The target is Ribonuclease 3 from Bacilli.

Target sequence: MQQLQKKLAVDFGIDFSDVSLLETAFTHTSYANEHRLLKISHNERLEFLGDAVLQLIISRYLYQTYPQFPEGEMSKMRSTFVREESLAGFARACGFDRFLRLGKGEEKSGGRNRDTILGDLFEAFLGALLLDKGIETVEDFLYQVMIPQLEVGNFERVTDYKTALQEMLQVNGEIAIRYQVISESGPAHDKTFEVEVLVNDQALGRGRGRSKKQAEQAAAKNAVEAGN

Starting nanobody sequence: QVQLQESGGGLVQAGGSLRLSCAASGISISNYPIAWYRQTPGKQRERIAIIAPLDRIRYVDSVKGRFTISRDDAKNTMYLQMNSLIPEDTAVYYCNLKIAAYGIITNFWGRGTQVTVSS

Predicted starting complex, target first:
Amino acid sequence: MQQLQKKLAVDFGIDFSDVSLLETAFTHTSYANEHRLLKISHNERLEFLGDAVLQLIISRYLYQTYPQFPEGEMSKMRSTFVREESLAGFARACGFDRFLRLGKGEEKSGGRNRDTILGDLFEAFLGALLLDKGIETVEDFLYQVMIPQLEVGNFERVTDYKTALQEMLQVNGEIAIRYQVISESGPAHDKTFEVEVLVNDQALGRGRGRSKKQAEQAAAKNAVEAGN
Amino acid sequence: QVQLQESGGGLVQAGGSLRLSCAASGISISNYPIAWYRQTPGKQRERIAIIAPLDRIRYVDSVKGRFTISRDDAKNTMYLQMNSLIPEDTAVYYCNLKIAAYGIITNFWGRGTQVTVSS
Repeated sequence: MQQLQKKLAVDFGIDFSDVSLLETAFTHTSYANEHRLLKISHNERLEFLGDAVLQLIISRYLYQTYPQFPEGEMSKMRSTFVREESLAGFARACGFDRFLRLGKGEEKSGGRNRDTILGDLFEAFLGALLLDKGIETVEDFLYQVMIPQLEVGNFERVTDYKTALQEMLQVNGEIAIRYQVISESGPAHDKTFEVEVLVNDQALGRGRGRSKKQAEQAAAKNAVEAGN
Repeated sequence: QVQLQESGGGLVQAGGSLRLSCAASGISISNYPIAWYRQTPGKQRERIAIIAPLDRIRYVDSVKGRFTISRDDAKNTMYLQMNSLIPEDTAVYYCNLKIAAYGIITNFWGRGTQVTVSS
């Protein structure tokens, strides 16, 4: 939890006070079920509260930003913004998935990368933040991490990381992006490539794959996800 | 490449004023959250003021009424006007810019400028 508190303070300007509340928000029921003797609280009640505050803030944003839109259009937009896949993407973008406590069975079945679980995590965090710091802090957080991405309309999972990397870096003007193979291993019918992506001759990420193309996409993905 | 450069720090007597500047290059600051943080030794950085999209401005309670964040889009520069300074304001002050796009959140930081408030 200390690493998460530091991340919140540095990345989002949040000095979270109630550590136990933060732990609860990051605790899936599968973890609590595996630790019943410890009577660990899980995040479902916080998710319930977080859903309400999220709906309120997004509804107010839409009302203020699109005064020309009728209620039906605003409802469609809100539904798109706050659906499970979107919330899971925001949880990943914030790096929250790494701090989630999962039961061993849930972890083994891929729960750390499941949209339902990560969407619930994002809402549970908002619920905890509401209780700890109030609604203005929740709104501040969403205006840093969610609202900007809604404006560009591209918060869906990125499947072409090479293009995403190029677009992300073009903000700085002209850049030179290139990929180079740094190793090949394995027998001819089962090769693994390791590729490095360089931006203006500085290494930004590495990736592996069974083809050069797959390794290049993995390198770009790691560079994009490593961010500052 | 995005670069942020703070200036305007220094030594000032309690009750005095300073104005910090954060000059940005490689990106327009007008559309991104941009903030002032400060850090004292042994503590992590604390965000003290921010301008978020739609000109949403927030301050922490310890600086409300004494500090004013602003920006000049034509000069691509953010400012922090610090009035009624007290010794507890002594810290390294950093500017921060956040880009949230393509499912990624990236923070850019300046190198920092020292502010020292003497009693």

Every structure here, like every gain, loss or neutral result, is computed rather than measured.

Trial 1, Arg56Thr + Lys98Leu + Tyr102Asp + Asn107Thr, gives a large predicted loss against the starting design, which is the first parent. In the parent's CDR2, Arg56 forms a salt bridge with target Glu139. In CDR3, Lys98 hydrogen-bonds to the backbone of target Asp11, Asn107 grazes that residue, and Tyr102 lies against target Asn154 and Glu167. The variant cannot be placed reliably. Removing two positive charges and adding a negative one near acidic residues probably hurts, but no single change can be blamed.

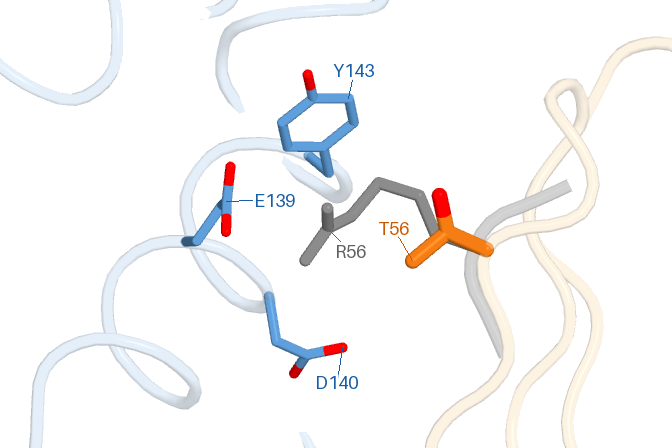
Arg56Thr overlaid on the parent's pose, with the old side chain gray, the new one orange, and target Glu139, Asp140 and Tyr143 blue. These views use one predicted model apiece and draw its polar contacts as dashes; the text follows the consensus of the predictions, so the two can differ.

In trial 2, Arg58Leu + Phe108Val brings a large predicted loss. The parent's CDR2 Arg58 hydrogen-bonds to the backbone of target Glu136, which a leucine side chain cannot do. Phe108 in CDR3 has no stable target contact, though it might support the loop. Without a dependable model of the complex, either explanation is tentative.

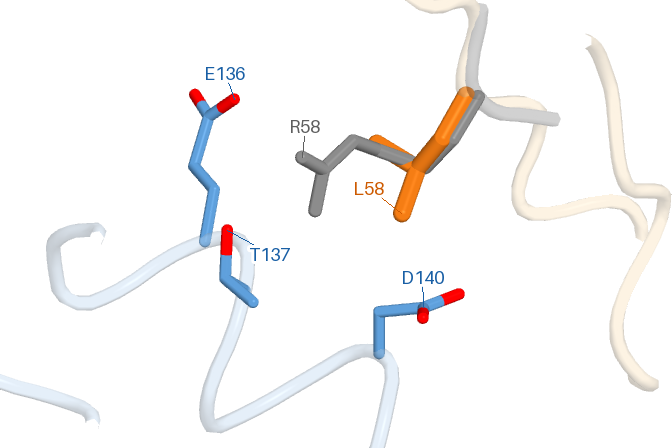
Arg58Leu overlaid on the parent's pose, beside target Glu136, Thr137 and Asp140.

Trial 3 makes Lys98Leu alone, and the result is a predicted loss. Leucine still rests against target Gln144 but gives up the hydrogen bond to the target's Asp11 backbone. The binder's arginines also trade partners, with framework Arg47 swapping its salt bridge to target Asp140 for a hydrogen bond to Gln144. The missing Asp11 bond is a plausible cause.

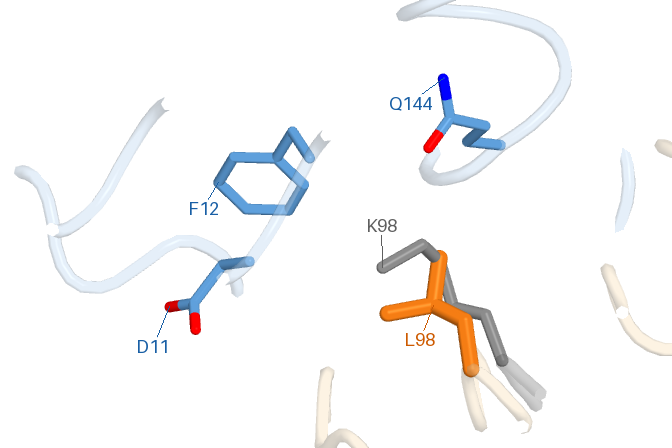
Lys98Leu with target Asp11, Phe12 and Gln144.

Asn31Gly, in trial 4, is predicted to be about neutral. Neither residue at this CDR1 position holds a contact with the target, which may explain the tolerance. Binder Pro53 and Ile104 pick up contacts with target Pro148 and Tyr161, respectively, without evident benefit, and the change is not kept.

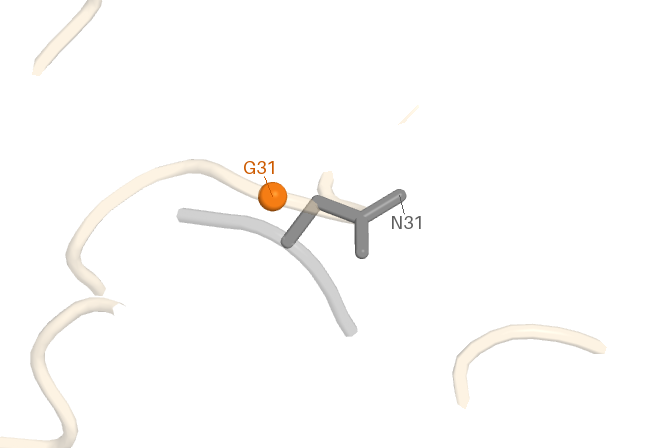
Asn31Gly, with no target residue near enough to be drawn.

Trial 5 tries Pro33Lys and produces a large predicted loss. This CDR1 proline only brushes target Tyr143 and Gln144, and the lysine variant has no trustworthy placement. A long, charged side chain may be hard to accommodate against that target helix.

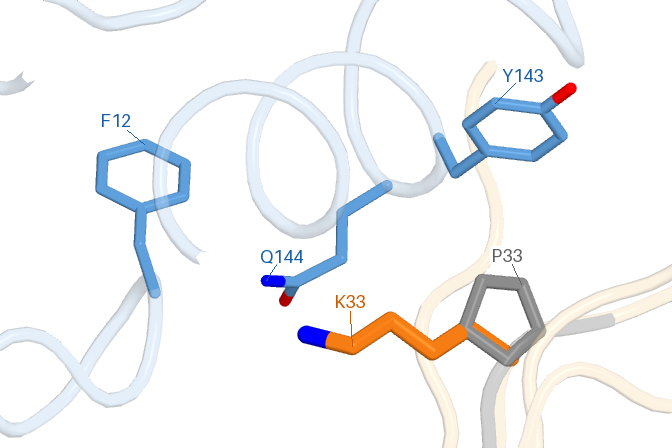
Pro33Lys overlaid on the parent's pose, near target Phe12, Tyr143 and Gln144.

With Arg56His in trial 6, the predicted loss is large. Histidine keeps the packing against target Glu139 and Tyr143, but the salt bridge to Glu139 disappears. Since histidine is shorter and mostly uncharged at neutral pH, this suggests that the position needs a positive charge that reaches the carboxylate.

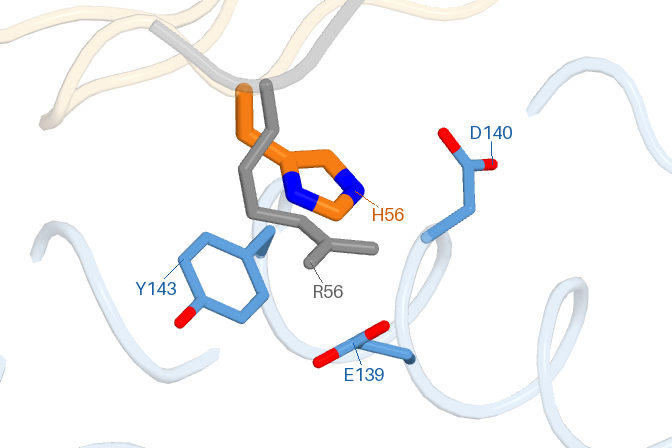
Arg56His with target Glu139, Asp140 and Tyr143.

Trial 7, Pro33Val, yields a predicted gain. Valine sits against target Gln144, which proline hardly reached. Binder Ile104 adds a backbone hydrogen bond to target Gln149 and binder Pro53 meets target Pro148, while binder Leu54 leaves target Tyr143. A compact nonpolar side chain seems to fit where lysine does not, and may help CDR3 settle. This variant becomes the parent.

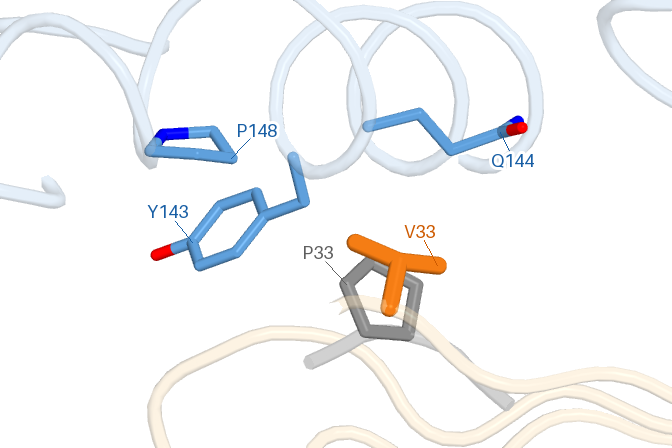
Pro33Val with target Tyr143, Gln144 and Pro148.

Trial 8 combines Val33Ala + Pro53Ile + Leu54Phe + Ile104Val, for a large predicted loss. All four positions touch the target in the parent: Val33 at Gln144, CDR2 Pro53 and Leu54 at Pro148 and Tyr61, and CDR3 Ile104 at Gln149, Thr159, Tyr161 and Ala164. No reliable pose emerges. The replacements are all nonpolar, so altered size or loop shape is the likelier problem, though the culprit is unknown.

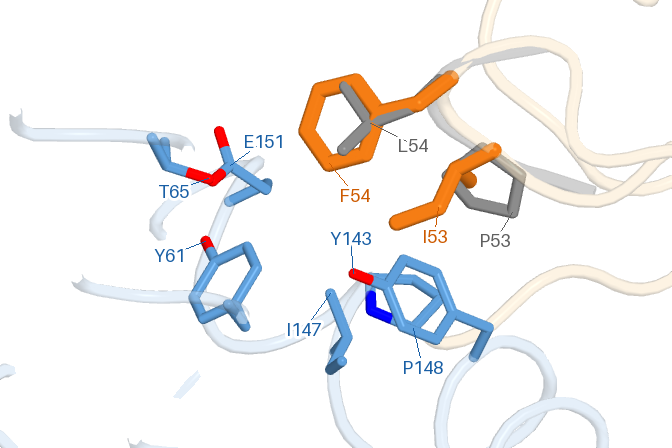
Pro53Ile + Leu54Phe with target residues including Tyr61, Tyr143, Ile147 and Pro148.

Asn107His is trial 9, and it comes out as a large predicted loss. Histidine makes fuller contact with target Asp11 than asparagine did, but binder Ile104 loses its backbone hydrogen bond to target Gln149. The new contact may come at the cost of CDR3's fit elsewhere, although the contacts hardly explain so large a drop.

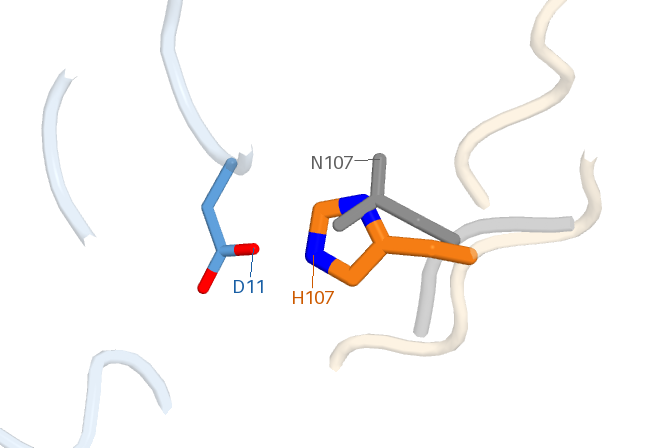
Asn107His beside target Asp11.

In trial 10, Arg56Lys + Ala101Pro + Gly103Phe + Ile104Glu leads to a large predicted loss. Binder Lys56 touches target Tyr143 but misses the Glu139 salt bridge. In CDR3, Pro101 drops alanine's faint contacts, and Glu104 gives up isoleucine's packing and its backbone bond to target Gln149. Binder Phe103 does reach a new helical patch at target Ser86, Gly89 and Phe90, but any benefit is apparently outweighed.

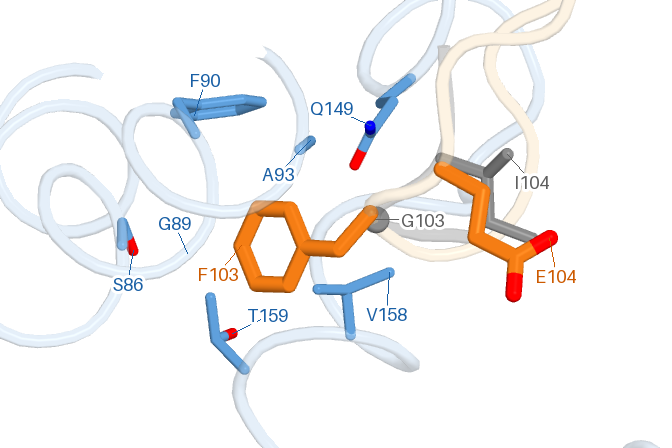
Gly103Phe + Ile104Glu, with the parent overlaid on the new pose, near target Ser86, Gly89, Phe90, Ala93 and Gln149.

Trial 11 puts Lys98Leu into the Val33 parent, where it causes a large predicted loss. Leucine again keeps contact with target Gln144 and forfeits the bond to the Asp11 backbone. This time the binder shifts, and its Ile104 also loses the bond to target Gln149. Releasing both anchors could explain why the cost exceeds that in trial 3.

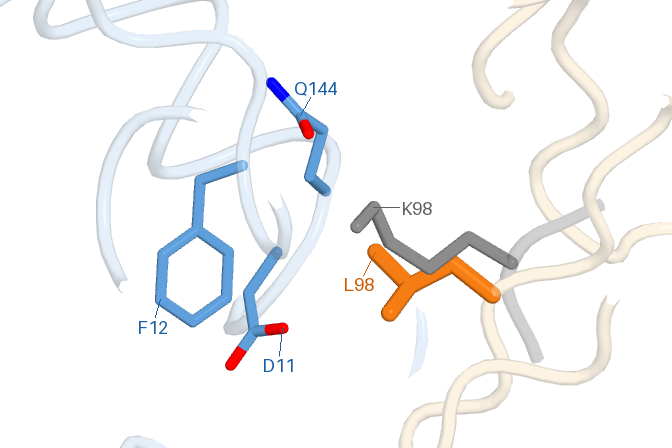
Lys98Leu shown against target Asp11, Phe12 and Gln144.

For trial 12, Ala52Leu + Asn107His, the prediction is a gain. In CDR2, Ala52 touched only target Tyr143, whereas leucine spans Asp140, Tyr143 and Gln144 on one face of the helix. Binder His107 rests on target Asp11. Binder Arg58 takes over the salt bridge to target Asp140 from Arg47, which now hydrogen-bonds to target Gln144. Asn107His alone was a loss on this same parent, so Ala52Leu makes the difference, probably by filling space along the helix. Both changes are carried forward.

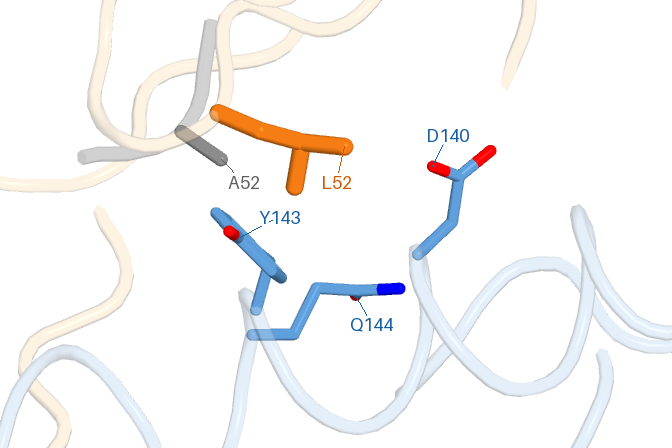
Ala52Leu with target Asp140, Tyr143 and Gln144.

Trial 13, Val33Asn + Arg56Tyr + Arg58Thr + Tyr102Glu, shows a large predicted loss. The parent's two arginines together form salt bridges with target Glu136, Glu139 and Asp140, and neither replacement is charged. Binder Tyr102 lay against target Glu167, an unpromising neighbor for glutamate, while position 33 turns polar. The variant has no credible pose, so poorer charge matching is only an inference.

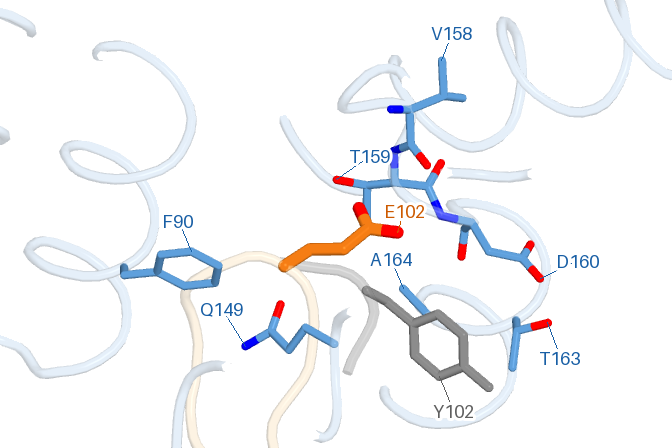
Tyr102Glu overlaid on the parent's pose, near target Phe90, Gln149, Asp160, Thr163 and Ala164.

Arg56Lys + Ala100Ser, in trial 14, leaves the prediction essentially unchanged. Here binder Lys56 keeps the salt bridge to target Glu139, though not the one to Asp140. In CDR3, Ser100 retains alanine's packing on target Val145 and Pro148 and adds hydrogen bonds to the Val145 backbone and Gln149. Binder Arg58 loses its bridge to target Glu136. These effects may cancel, and the parent stays as it is.

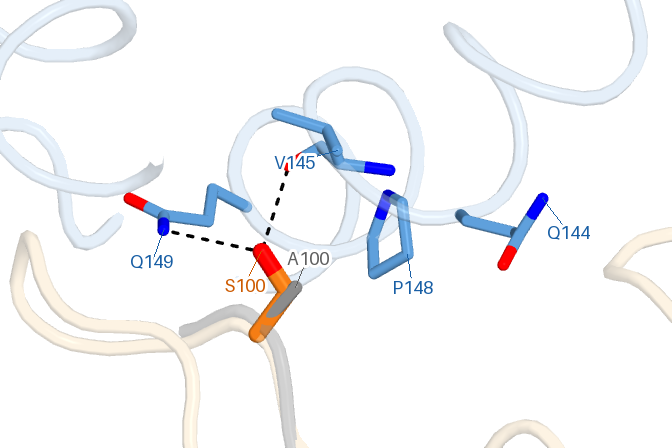
Ala100Ser with target Gln144, Val145, Pro148 and Gln149.

Trial 15 makes Lys98Leu + Gly103Tyr + Ile104Arg + Thr106Asp, giving a predicted gain. Where glycine had no side chain, binder Tyr103 covers target Ser86, Gly89 and Phe90 and hydrogen-bonds to Ser86, while keeping its backbone bond to Gln149. Binder Arg104 only skims the target, and position 106 still makes no lasting contact.

Two lost hydrogen bonds find substitutes. The binder's backbone bond to target Gln149 passes from position 104 to Tyr102, and the bond to the target's Asp11 backbone passes from Lys98 to His107. That second handover may be why Leu98 is now tolerated. Tyr103 looks helpful, but no variant isolates it. All four changes are kept.

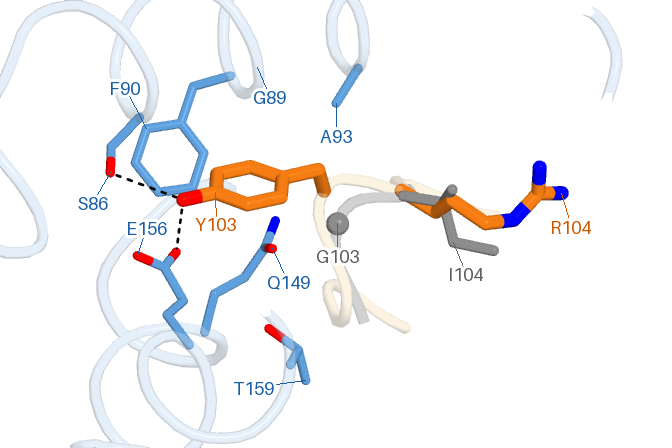
Gly103Tyr + Ile104Arg with target residues including Ser86, Gly89, Phe90, Ala93 and Gln149.

The best design overall is the trial 15 variant, a large predicted gain over the start, with a confidently modelled interface. It carries Pro33Val + Ala52Leu + Lys98Leu + Gly103Tyr + Ile104Arg + Thr106Asp + Asn107His.

Final sequence: QVQLQESGGGLVQAGGSLRLSCAASGISISNYVIAWYRQTPGKQRERIAIILPLDRIRYVDSVKGRFTISRDDAKNTMYLQMNSLIPEDTAVYYCNLLIAAYYRIDHFWGRGTQVTVSS

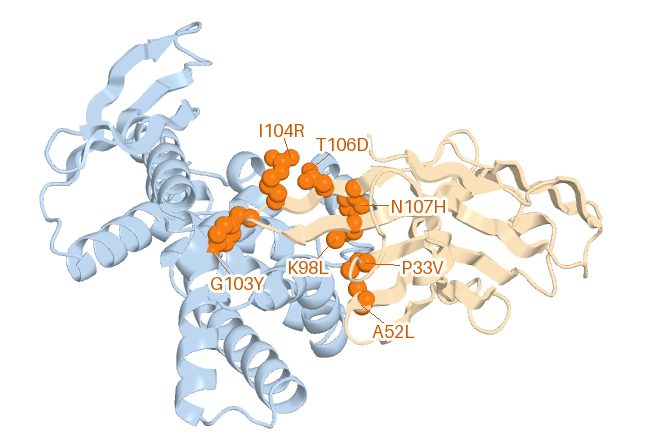
The whole final complex, with the target pale blue, the binder pale orange, and side chains that differ from the start as orange spheres.

The predictions favor a binder that matches both the charge and the shape of the target's helical stretch from Glu136 to Gln149. Its acidic residues call for long, positive side chains at binder positions 56 and 58, with arginine the best supported. Around target Tyr143, Gln144 and Pro148, nonpolar packing is favored: leucine at binder position 52, a compact valine at 33, and the retained Pro53 and Leu54.

In CDR3, the favored arrangement has backbone hydrogen bonds to target Gln149 and a partner for the target's Asp11 backbone, supplied by binder Lys98 or His107. It also places binder Tyr103 over target Ser86, Gly89 and Phe90, and binder Ile105 against target Phe12, Ala93, Cys94 and Val145. Framework Tyr37 and Arg47, never varied, hold the target backbone at Val10 and Phe12.

The predictions argue against neutralizing binder positions 56 or 58, putting lysine at 33, reshaping several nonpolar contacts around CDR2 at once, or giving up the hydrogen bonds to target Asp11 or Gln149 without a replacement.